# Antibody variants against ribosomal RNA large subunit methyltransferase H

The target is ribosomal RNA large subunit methyltransferase H from Alphaproteobacteria.

Target sequence: MILKIVRHLLKIKIVSVGEFKNNKLKLIFYDYVKKLPWNIDLKEIKQTKHKNSSLRKEKDSLNLLDYVGKNDLIICLDKSGKSISTQTLKQFISEWETYSKNINFLIGGPEGISNECLTKSDQIISFGRMTWPHLLARVMLAEQLYRVSSIISNHPYHRN

Starting Fv, numbered sequentially along each chain: VH: EVQLVQSGAEVKKPGESLRISCKGSGYTFTNYSIEWVRQMPGKGLEWMGDIKIFNGATNYSPSFQGHVTISADKSISTAYLQWSSLKASDTAMYYCARRRQQDGRYFDYWGQGTLVTVSS VL: DIVMTQTPLSLPVTPGEPASISCKSSQSLLYPFYGLSHLTWYLQKPGQSPQLLIYWASNRFSGVPDRFSGSGSGTDFTLKISRVEAEDVGVYYCQNYLYFRATFGQGTKLEIK

Co-folded model of the target and the binder:
Amino acid sequence: MILKIVRHLLKIKIVSVGEFKNNKLKLIFYDYVKKLPWNIDLKEIKQTKHKNSSLRKEKDSLNLLDYVGKNDLIICLDKSGKSISTQTLKQFISEWETYSKNINFLIGGPEGISNECLTKSDQIISFGRMTWPHLLARVMLAEQLYRVSSIISNHPYHRN
Amino acid sequence: EVQLVQSGAEVKKPGESLRISCKGSGYTFTNYSIEWVRQMPGKGLEWMGDIKIFNGATNYSPSFQGHVTISADKSISTAYLQWSSLKASDTAMYYCARRRQQDGRYFDYWGQGTLVTVSS
Amino acid sequence: DIVMTQTPLSLPVTPGEPASISCKSSQSLLYPFYGLSHLTWYLQKPGQSPQLLIYWASNRFSGVPDRFSGSGSGTDFTLKISRVEAEDVGVYYCQNYLYFRATFGQGTKLEIK
């Protein structure tokens, strides 16, 4: 018997505030995820209900951290982070695979991620200076992960 | 004022266990990692590993993986380095240092060191 | 692992004169995301713990005299002391912290001759 070596080395958790429910973005998100060679897990956090936006932001951010596994890297996706290119994301993926890291991408709600949570993260990245809906941001992340996987496998999805 | 205060010097025999400590003050302990560095007598610095205080995540140098245990108690702002069975080759000075988690990647404040002597 | 090679290993200096210490890495320390070289310099004075001098190849840490300067990028880095003072004696270490592991150079012992 010849054992096929499975390229399931990288484990990625997306911990995100808000629920897709019946949103069409859910279908698009999972269409990208199913194409990935990596183990992708989505953890949805219910948005805190409170009149004060700062308290919502702080509590939601604490709830995001509760789902981070021990010894996992924490990557916050926040508009305050450094803008990332597809090539930079590919470099991160290669590094994470080489050192066998498990990854948590944290995506806040409409108020963003608290400074406390950002300070505890390993990296803070953004998809540029524009403001994006948080449910769309997780779809954009899934698309970029697929694009990186296509570059690694020399798949024609990505064109230089 | 940022300070890292380490436990006192230790004299031990081979095969004994030991835990040394590093207590941080003057900053929010949970916002940093604590790094452990060995310096053997007359030798240079060797990184041993670190711990992310807020969640206990550890990262070890391959040379020390399985030989030491790094841990922390964030309720008392203290990190630990522990041996289950000391060897004579563990005789060294041990430093703790702190590191910012993001893009810092340098050790800004260091403890005073703990001399560990392991002899028959 | 990235190997850090320091030269010289011993550096006798006359007070008031310049000193220069080289550190070479086996791989580039440039990290494109940050646009920085992750190279750090420490000084360990006799009987003391190490202290931070320079981070990101060229940034002086708070309280470090401006006679200390760092330069270089990629694989080749230099620490310069424009005028050595008696308090500068000790062992200088370069360090990288790229790819989740820190490694130190062997050290350069600076002495007054």
């Amino acid at each position: 018997m010849i054992l096929k070596i499975v390229r399931h080395l990288l484990k990625i958790k997306i911990v995100s505030v808000g629920e897709f429910k019946n949103n069409k973005l859910k279908l698009i998100f999972y269409d990208y995820v199913k194409k990935l060679p990596w183990n992708i897990d989505l953890k949805e956090i219910k948005q805190t209900k409170h009149k004060n936006s700062s308290l919502r932001k702080e509590k939601d951010s604490l709830n995001l951290l509760d789902y981070v596994g021990k010894n996992d890297l924490i990557i916050c996706l926040d508009k305050s982070g450094k803008s990332i290119s597809t090539q930079t994301l590919k470099q991160f993926i290669s590094e994470w695979e080489t050192y066998s890291k498990n990854i948590n991408f944290l995506i806040g709600g409409p108020e963003g991620i608290s400074n406390e949570c950002l300070t505890k993260s390993d990296q803070i990245i953004s998809f540029g200076r524009m403001t994006w809906p948080h449910l769309l941001a997780r779809v954009m992340l899934a698309e970029q992960l697929y694009r990186v996987s296509s570059i690694i496998s020399n798949h024609p999805y990505h064109r230089n | 004022e940022v300070q890292l205060v380490q436990s006192g010097a230790e004299v031990k025999k081979p095969g004994e266990s030991l835990r040394i400590s590093c207590k941080g003050s003057g900053y929010t302990f949970t916002n940093y990692s604590i790094e452990w560095v060995r310096q053997m007598p007359g030798k240079g610095l060797e990184w041993m590993g670190d711990i992310k205080i807020f969640n206990g995540a550890t990262n070890y140098s391959p040379s020390f993986q399985g030989h030491v245990t790094i841990s922390a108690d964030k309720s008392i702002s203290t990190a630990y380095l522990q041996w289950s069975s000391l060897k004579a080759s563990d005789t060294a000075m041990y430093y703790c240092a702190r590191r910012r988690q993001q893009d810092g990647r340098y050790f800004d404040y260091w403890g005073q060191g703990t001399l560990v002597t392991v002899s028959s | 692992d990235i190997v850090m090679t320091q030269t010289p290993l011993s550096l006798p200096v006359t007070p008031g004169e310049p000193a220069s210490i080289s550190c070479k890495s086996s791989q580039s320390l440039l990290y494109p995301f940050y646009g920085l070289s992750h190279l750090t310099w420490y000084l360990q004075k006799p009987g003391q713990s190490p202290q931070l001098l320079i981070y990101w190849a060229s940034n002086r840490f708070s309280g470090v005299p401006d006679r200390f300067s760092g330069s270089g990028s990629g694989t080749d880095f230099t620490l310069k002391i424009s005028r050595v003072e008696a308090e500068d004696v000790g062992v200088y270490y370069c360090q990288n912290y790229l790819y989740f592991r820190a490694t130190f150079g062997q050290g350069t012992k600076l002495e007054i001759k």

All structures and outcomes here are computed predictions, not experimental measurements.

## 1. VH Phe54Met and VL Tyr99Ala

Adding VH Phe54Met and VL Tyr99Ala to the starting design should make binding much weaker. In CDR-H2, Phe54 rests against the target's Leu65, Ile74 and Lys120, while VL Tyr99 in CDR-L3 meets the target's Glu95 and Tyr99. With both rings gone, the antibody has no reliably modelled placement. Lost packing is a plausible cause, but neither substitution can be singled out.

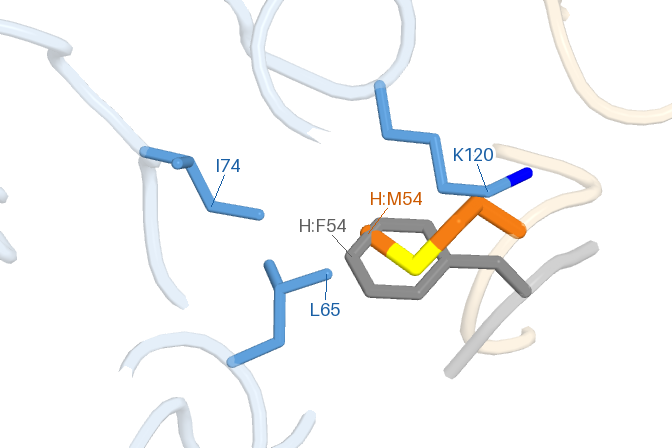
VH Phe54Met beside target Leu65, Ile74 and Lys120, with the old side chain gray, the new one orange and target residues blue. In every panel, a dashed line is a polar contact in that particular model; the discussion ignores those that don't recur across predictions.

## 2. VH Thr30Trp

VH Thr30Trp is predicted to render the binder far less potent at binding the target. Thr30, in CDR-H1, only grazes the target's Lys120, and the tryptophan variant yields no trustworthy complex. With so little contact to lose, the likelier problem is that the bulky indole crowds the interface or disturbs the loop.

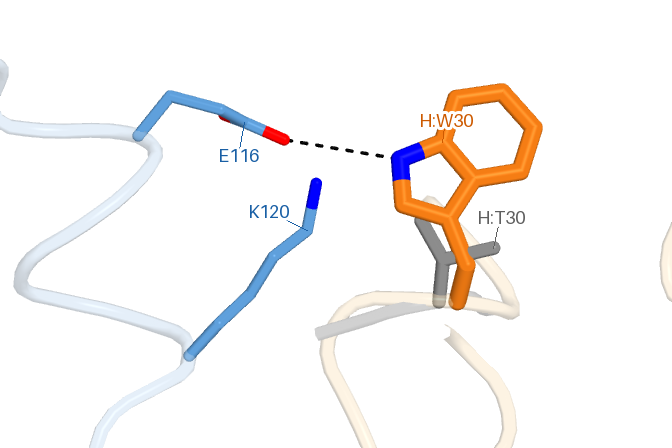
VH Thr30Trp with target Glu116 and Lys120.

## 3. VH Phe54Leu

VH Phe54Leu makes predicted binding much weaker, even with VL Tyr99 in place. The phenylalanine's contacts with target Leu65, Ile74 and Lys120 give way to an uncertain binding arrangement. Leucine is also hydrophobic, but it is smaller and branched, which suggests that this patch needs the reach and flat face of a ring.

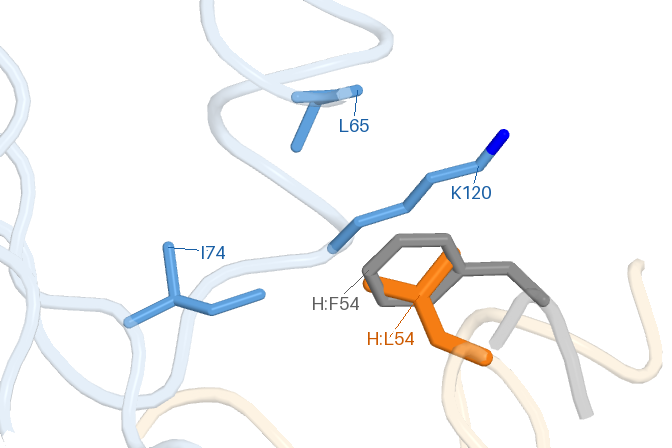
VH Phe54Leu with target Leu65, Ile74 and Lys120.

## 4. VH Gly56Ala

With VH Gly56Ala, predicted affinity holds roughly steady. Both glycine and alanine at this CDR-H2 position just brush the target's loop residues Lys70 and Asn71. The methyl group seems to fit without finding anything useful to touch, and the starting design remains the best design so far.

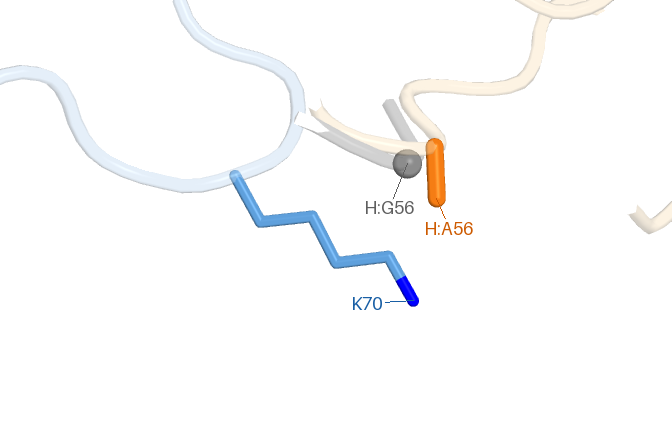
VH Gly56Ala with target Lys70.

## 5. VL Tyr31Lys

Adding VL Tyr31Lys should leave binding about the same. In CDR-L1, the tyrosine lies against Phe92 and hydrogen-bonds to Glu95, both on a target helix. Lysine gives up the Phe92 contact but forms a salt bridge with Glu95. The charge pair may simply offset the lost aromatic packing, and the substitution is not kept.

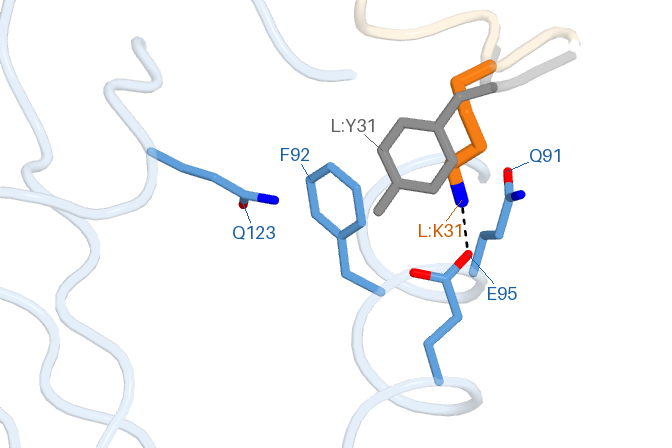
VL Tyr31Lys with target Gln91, Phe92, Glu95 and Gln123.

## 6. VH Gln102Ile

VH Gln102Ile renders the binder neither clearly more nor less potent in the prediction. The CDR-H3 glutamine hydrogen-bonds to the backbone of target Leu118 and touches Ile124. Isoleucine loses that bond but lies along Thr119, Asp122, Gln123 and Ile124. Elsewhere, VH Gln101 gains a hydrogen bond to target Asp122, and VL Phe100 leaves target Glu95. The exchange appears even, so Gln102 stays.

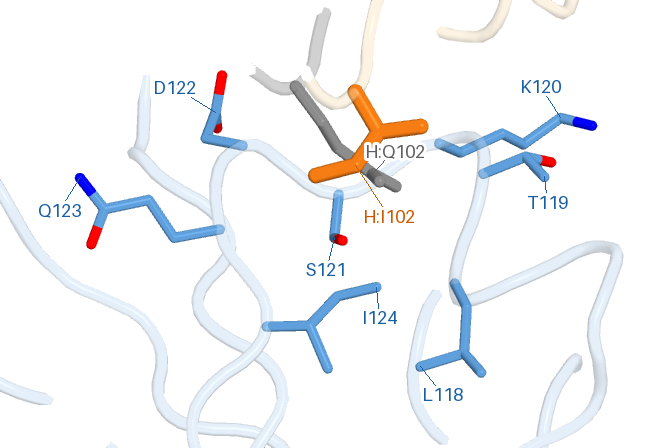
VH Gln102Ile with the target stretch from Leu118 to Ile124.

## 7. VH Ala57Gly

VH Ala57Gly makes predicted binding stronger, and this variant becomes the best design so far. Before and after, this CDR-H2 position only skims the target's Lys70 and Asn71. Farther away, VL Phe33 gains contact with target Ile84, while VL Tyr34 loses its hydrogen bond to target Gln123. These contacts do not readily explain the gain, though glycine may let the loop settle more comfortably.

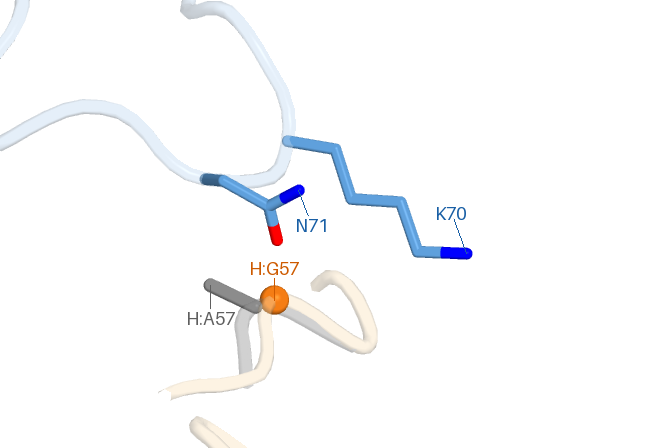
VH Ala57Gly with target Lys70 and Asn71.

## 8. VH Phe54Tyr and VH Thr58Ile

As a result of VH Phe54Tyr and VH Thr58Ile, predicted affinity falls below that of the Gly57 design. Tyrosine retains the contacts with target Leu65, Ile74 and Lys120, and isoleucine retains the backbone hydrogen bond to target Asn71. New hydrogen bonds even join VH Lys52 to the target's Asp72 backbone and VH Asn59 to its Lys101. The contacts leave the decline unexplained. A hydroxyl on a greasy patch could be costly, but either substitution may be responsible.

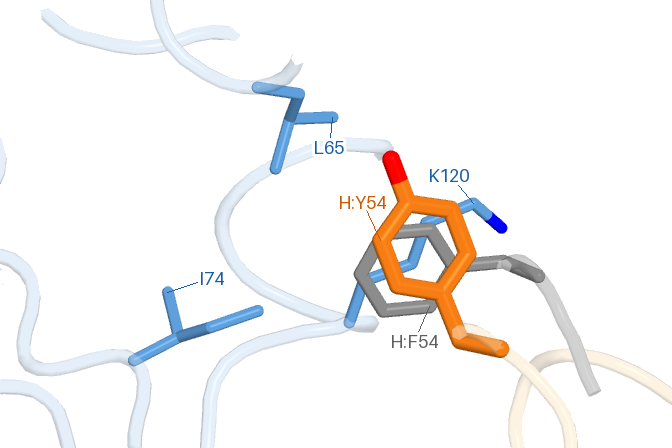
VH Phe54Tyr with target Leu65, Ile74 and Lys120.

## 9. VL Phe33Leu

Adding VL Phe33Leu should make little difference to binding. The CDR-L1 phenylalanine covers target Lys82, Ile84, Thr88, Phe92 and Ile125, and its backbone hydrogen-bonds to Lys82. Leucine keeps only the packing with Lys82 and Phe92. However, VL Pro32 now meets Phe92 and VL Tyr34 meets Lys82, so neighbors may make up the shortfall. Phe33 is retained.

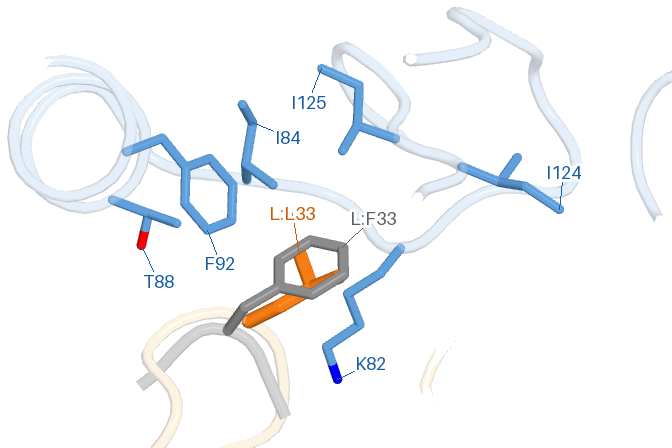
VL Phe33Leu with target Lys82, Ile84, Thr88, Phe92, Ile124 and Ile125.

## 10. VH Phe54Arg

VH Phe54Arg is expected to render the binder far less potent. Arginine stays against target Lys120 and hydrogen-bonds to the Thr119 backbone, but abandons Leu65 and Ile74. The antibody shifts on the target: VH Asn31 loses its hold on Thr119 and Lys120, while VH Gln102 gains hydrogen bonds to Ser121. A positive charge probably suits neither the hydrophobic patch nor the adjacent lysine, and the new polar contacts do not compensate.

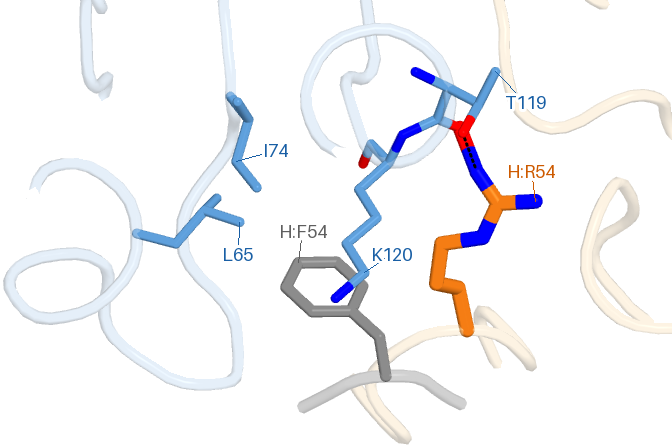
VH Phe54Arg with target Leu65, Ile74, Thr119 and Lys120.

## 11. VH Gln101Ile and VL Tyr99Asn

Together, VH Gln101Ile and VL Tyr99Asn make predicted binding stronger, and both carry forward in the best design so far. In CDR-H3, isoleucine rests on target Lys120 as glutamine did, perhaps better matching the lysine's hydrocarbon stem. VL Asn99 gives up target Glu95 but keeps touching target Tyr99 and adds a hydrogen bond to it.

VH Asp103 gains a backbone-to-backbone hydrogen bond with target Asp122, and VH Gln102 trades its Leu118 bond for packing against Thr119. VH Asn31 loses its packing with Thr119, and VH Phe54 with Leu65. The benefit cannot be assigned to either substitution alone.

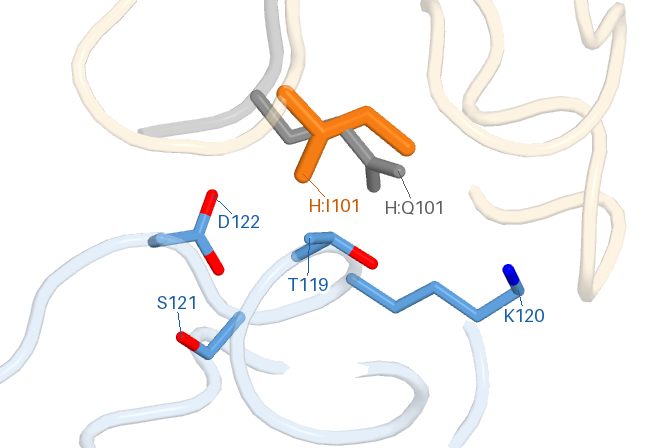
VH Gln101Ile with target Thr119, Lys120, Ser121 and Asp122.

## 12. VH Asn31Leu and VH Gly56Leu

As a result of VH Asn31Leu and VH Gly56Leu, predicted affinity drops sharply. In CDR-H1, Leu31 replaces a hydrogen bond to target Lys120 with nonpolar contact against Thr119 and Lys120. Leu56, like glycine, hardly reaches target Lys70.

VH Arg105 and VL Asn99 gain polar contacts with target Glu95, but VH Asn55 leaves Lys70, VH Ile101 leaves Lys120, and VL Tyr31 loses a hydrogen bond to Gln123. The missing Asn31 bond, the bulk at position 56, or both may unsettle the fit.

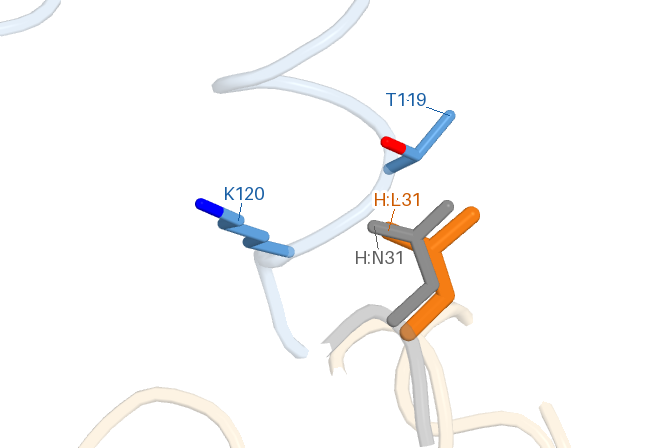
VH Asn31Leu with target Thr119 and Lys120.

## 13. VH Gln102Tyr

Adding VH Gln102Tyr to the best design so far should make binding weaker. Tyrosine touches target Thr119 and Ile124, just as glutamine does. The losses lie elsewhere: the backbone bond between VH Asp103 and target Asp122 disappears, VH Phe54 leaves Ile74, and VL Phe100 leaves Glu95. Since isoleucine was tolerated here in an earlier design, the ring's bulk seems a likelier problem than the missing amide.

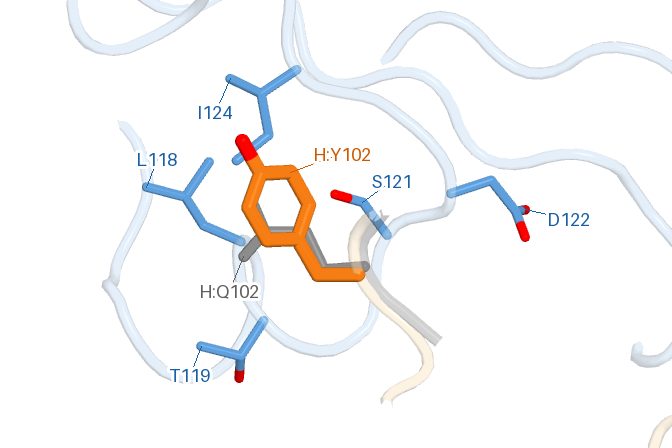
VH Gln102Tyr with target Leu118, Thr119, Ser121, Asp122 and Ile124.

## 14. VH Lys52Arg

VH Lys52Arg is predicted to render the binder more potent, giving a new best design so far. The CDR-H2 lysine forms a salt bridge with target Asp122 and a hydrogen bond to the Asp72 backbone. Arginine keeps both, also bonds to the Lys70 backbone and lies against Ile74, while VH Phe54 regains Leu65.

The broad guanidinium group can donate hydrogen bonds in several directions, which probably suits this meeting of target loops. The gain comes despite VL Phe100 losing target Glu95 and Trp96, and VL Arg101 losing target Tyr99.

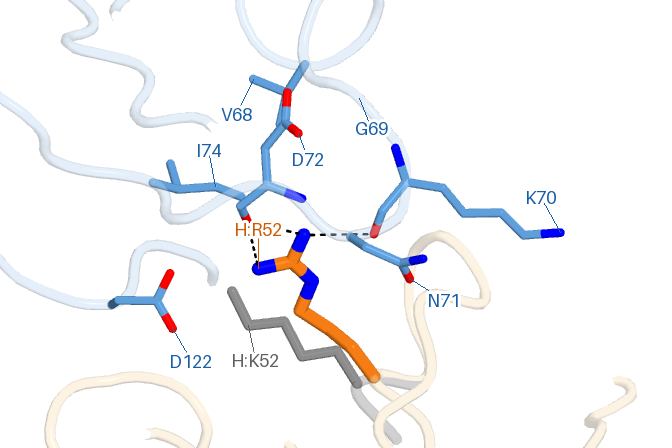
VH Lys52Arg with target Val68 through Asp72, Ile74 and Asp122.

## 15. VH Phe54Tyr and VH Gly56Gln

VH Phe54Tyr with VH Gly56Gln makes predicted binding weaker than in the Arg52 design. Tyrosine keeps target Leu65 and Lys120 but loses Ile74, and Gln56 finds no lasting partner where glycine grazed Lys70. VH Arg52 also loses its Lys70 backbone bond and its Ile74 contact, suggesting a disturbed CDR-H2. Both Tyr54 variants fare worse, but each carries another substitution, so the case against the hydroxyl is only suggestive.

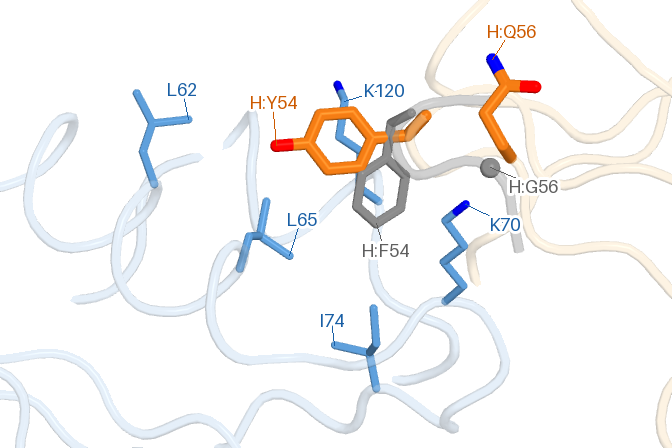
VH Phe54Tyr and VH Gly56Gln with target Leu62, Leu65, Lys70, Ile74 and Lys120.

## 16. VH Asn31Trp and VH Gln102Tyr

As a result of VH Asn31Trp and VH Gln102Tyr, predicted affinity decreases. Asn31 hydrogen-bonds to target Thr119 and Lys120, whereas tryptophan bonds to Glu116 and Thr119 and leans on Thr119, releasing Lys120. Tyr102 keeps Thr119 and Ile124, adding Gln123 and a backbone-to-backbone bond with Ser121. These broader contacts do not account for the decline. Gln102Tyr was unfavorable alone, so the share due to Trp31 is unclear.

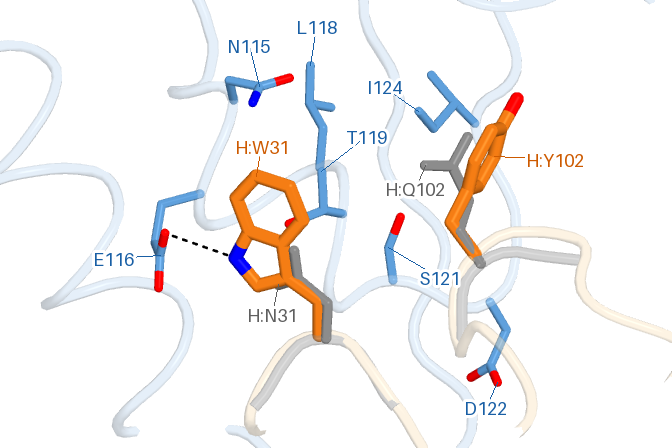
VH Gln102Tyr and VH Asn31Trp with target Asn115, Glu116, Leu118, Thr119, Ser121, Asp122 and Ile124.

## The final design and what the target favors

The best design overall is variant 14, carrying VH Lys52Arg, VH Ala57Gly, VH Gln101Ile and VL Tyr99Asn. It is predicted to bind far better than the starting design, with a confidently modelled interface.

Final sequence: VH: EVQLVQSGAEVKKPGESLRISCKGSGYTFTNYSIEWVRQMPGKGLEWMGDIRIFNGGTNYSPSFQGHVTISADKSISTAYLQWSSLKASDTAMYYCARRRIQDGRYFDYWGQGTLVTVSS VL: DIVMTQTPLSLPVTPGEPASISCKSSQSLLYPFYGLSHLTWYLQKPGQSPQLLIYWASNRFSGVPDRFSGSGSGTDFTLKISRVEAEDVGVYYCQNYLNFRATFGQGTKLEIK

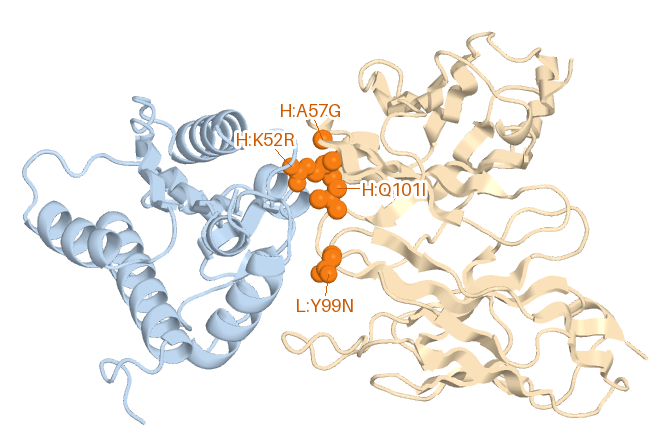
The whole final complex, with the target pale blue, the binder pale orange and side chains that differ from the start as orange spheres.

The predictions favor an interface anchored by CDR-H2. VH position 54 wants phenylalanine against target Leu65, Ile74 and Lys120. VH position 52 does best with arginine, joining Asp122 to the backbone at Lys70 and Asp72. Glycine is preferred to alanine at VH 57, and a small residue is the safer choice at VH 56.

Along the target's Thr119 to Ile124 stretch, the predictions support a hydrogen-bonding asparagine at VH 31, a medium-sized glutamine or isoleucine at VH 102, and the backbone bond from VH Asp103. VH Ile101 and VL Asn99 are favored as a pair. The light chain looks more forgiving around target Phe92 and Glu95, accepting tyrosine or lysine at VL 31 and phenylalanine or leucine at VL 33. VL Phe100 meets target Leu73, Tyr99, Lys101 and Asp122, but was never varied.

The predictions argue most clearly against leucine or arginine at VH 54, tryptophan at VH 30 and tyrosine at VH 102. Tyrosine at VH 54 and larger residues at VH 31 or 56 also warrant caution, though they appear only in paired substitutions.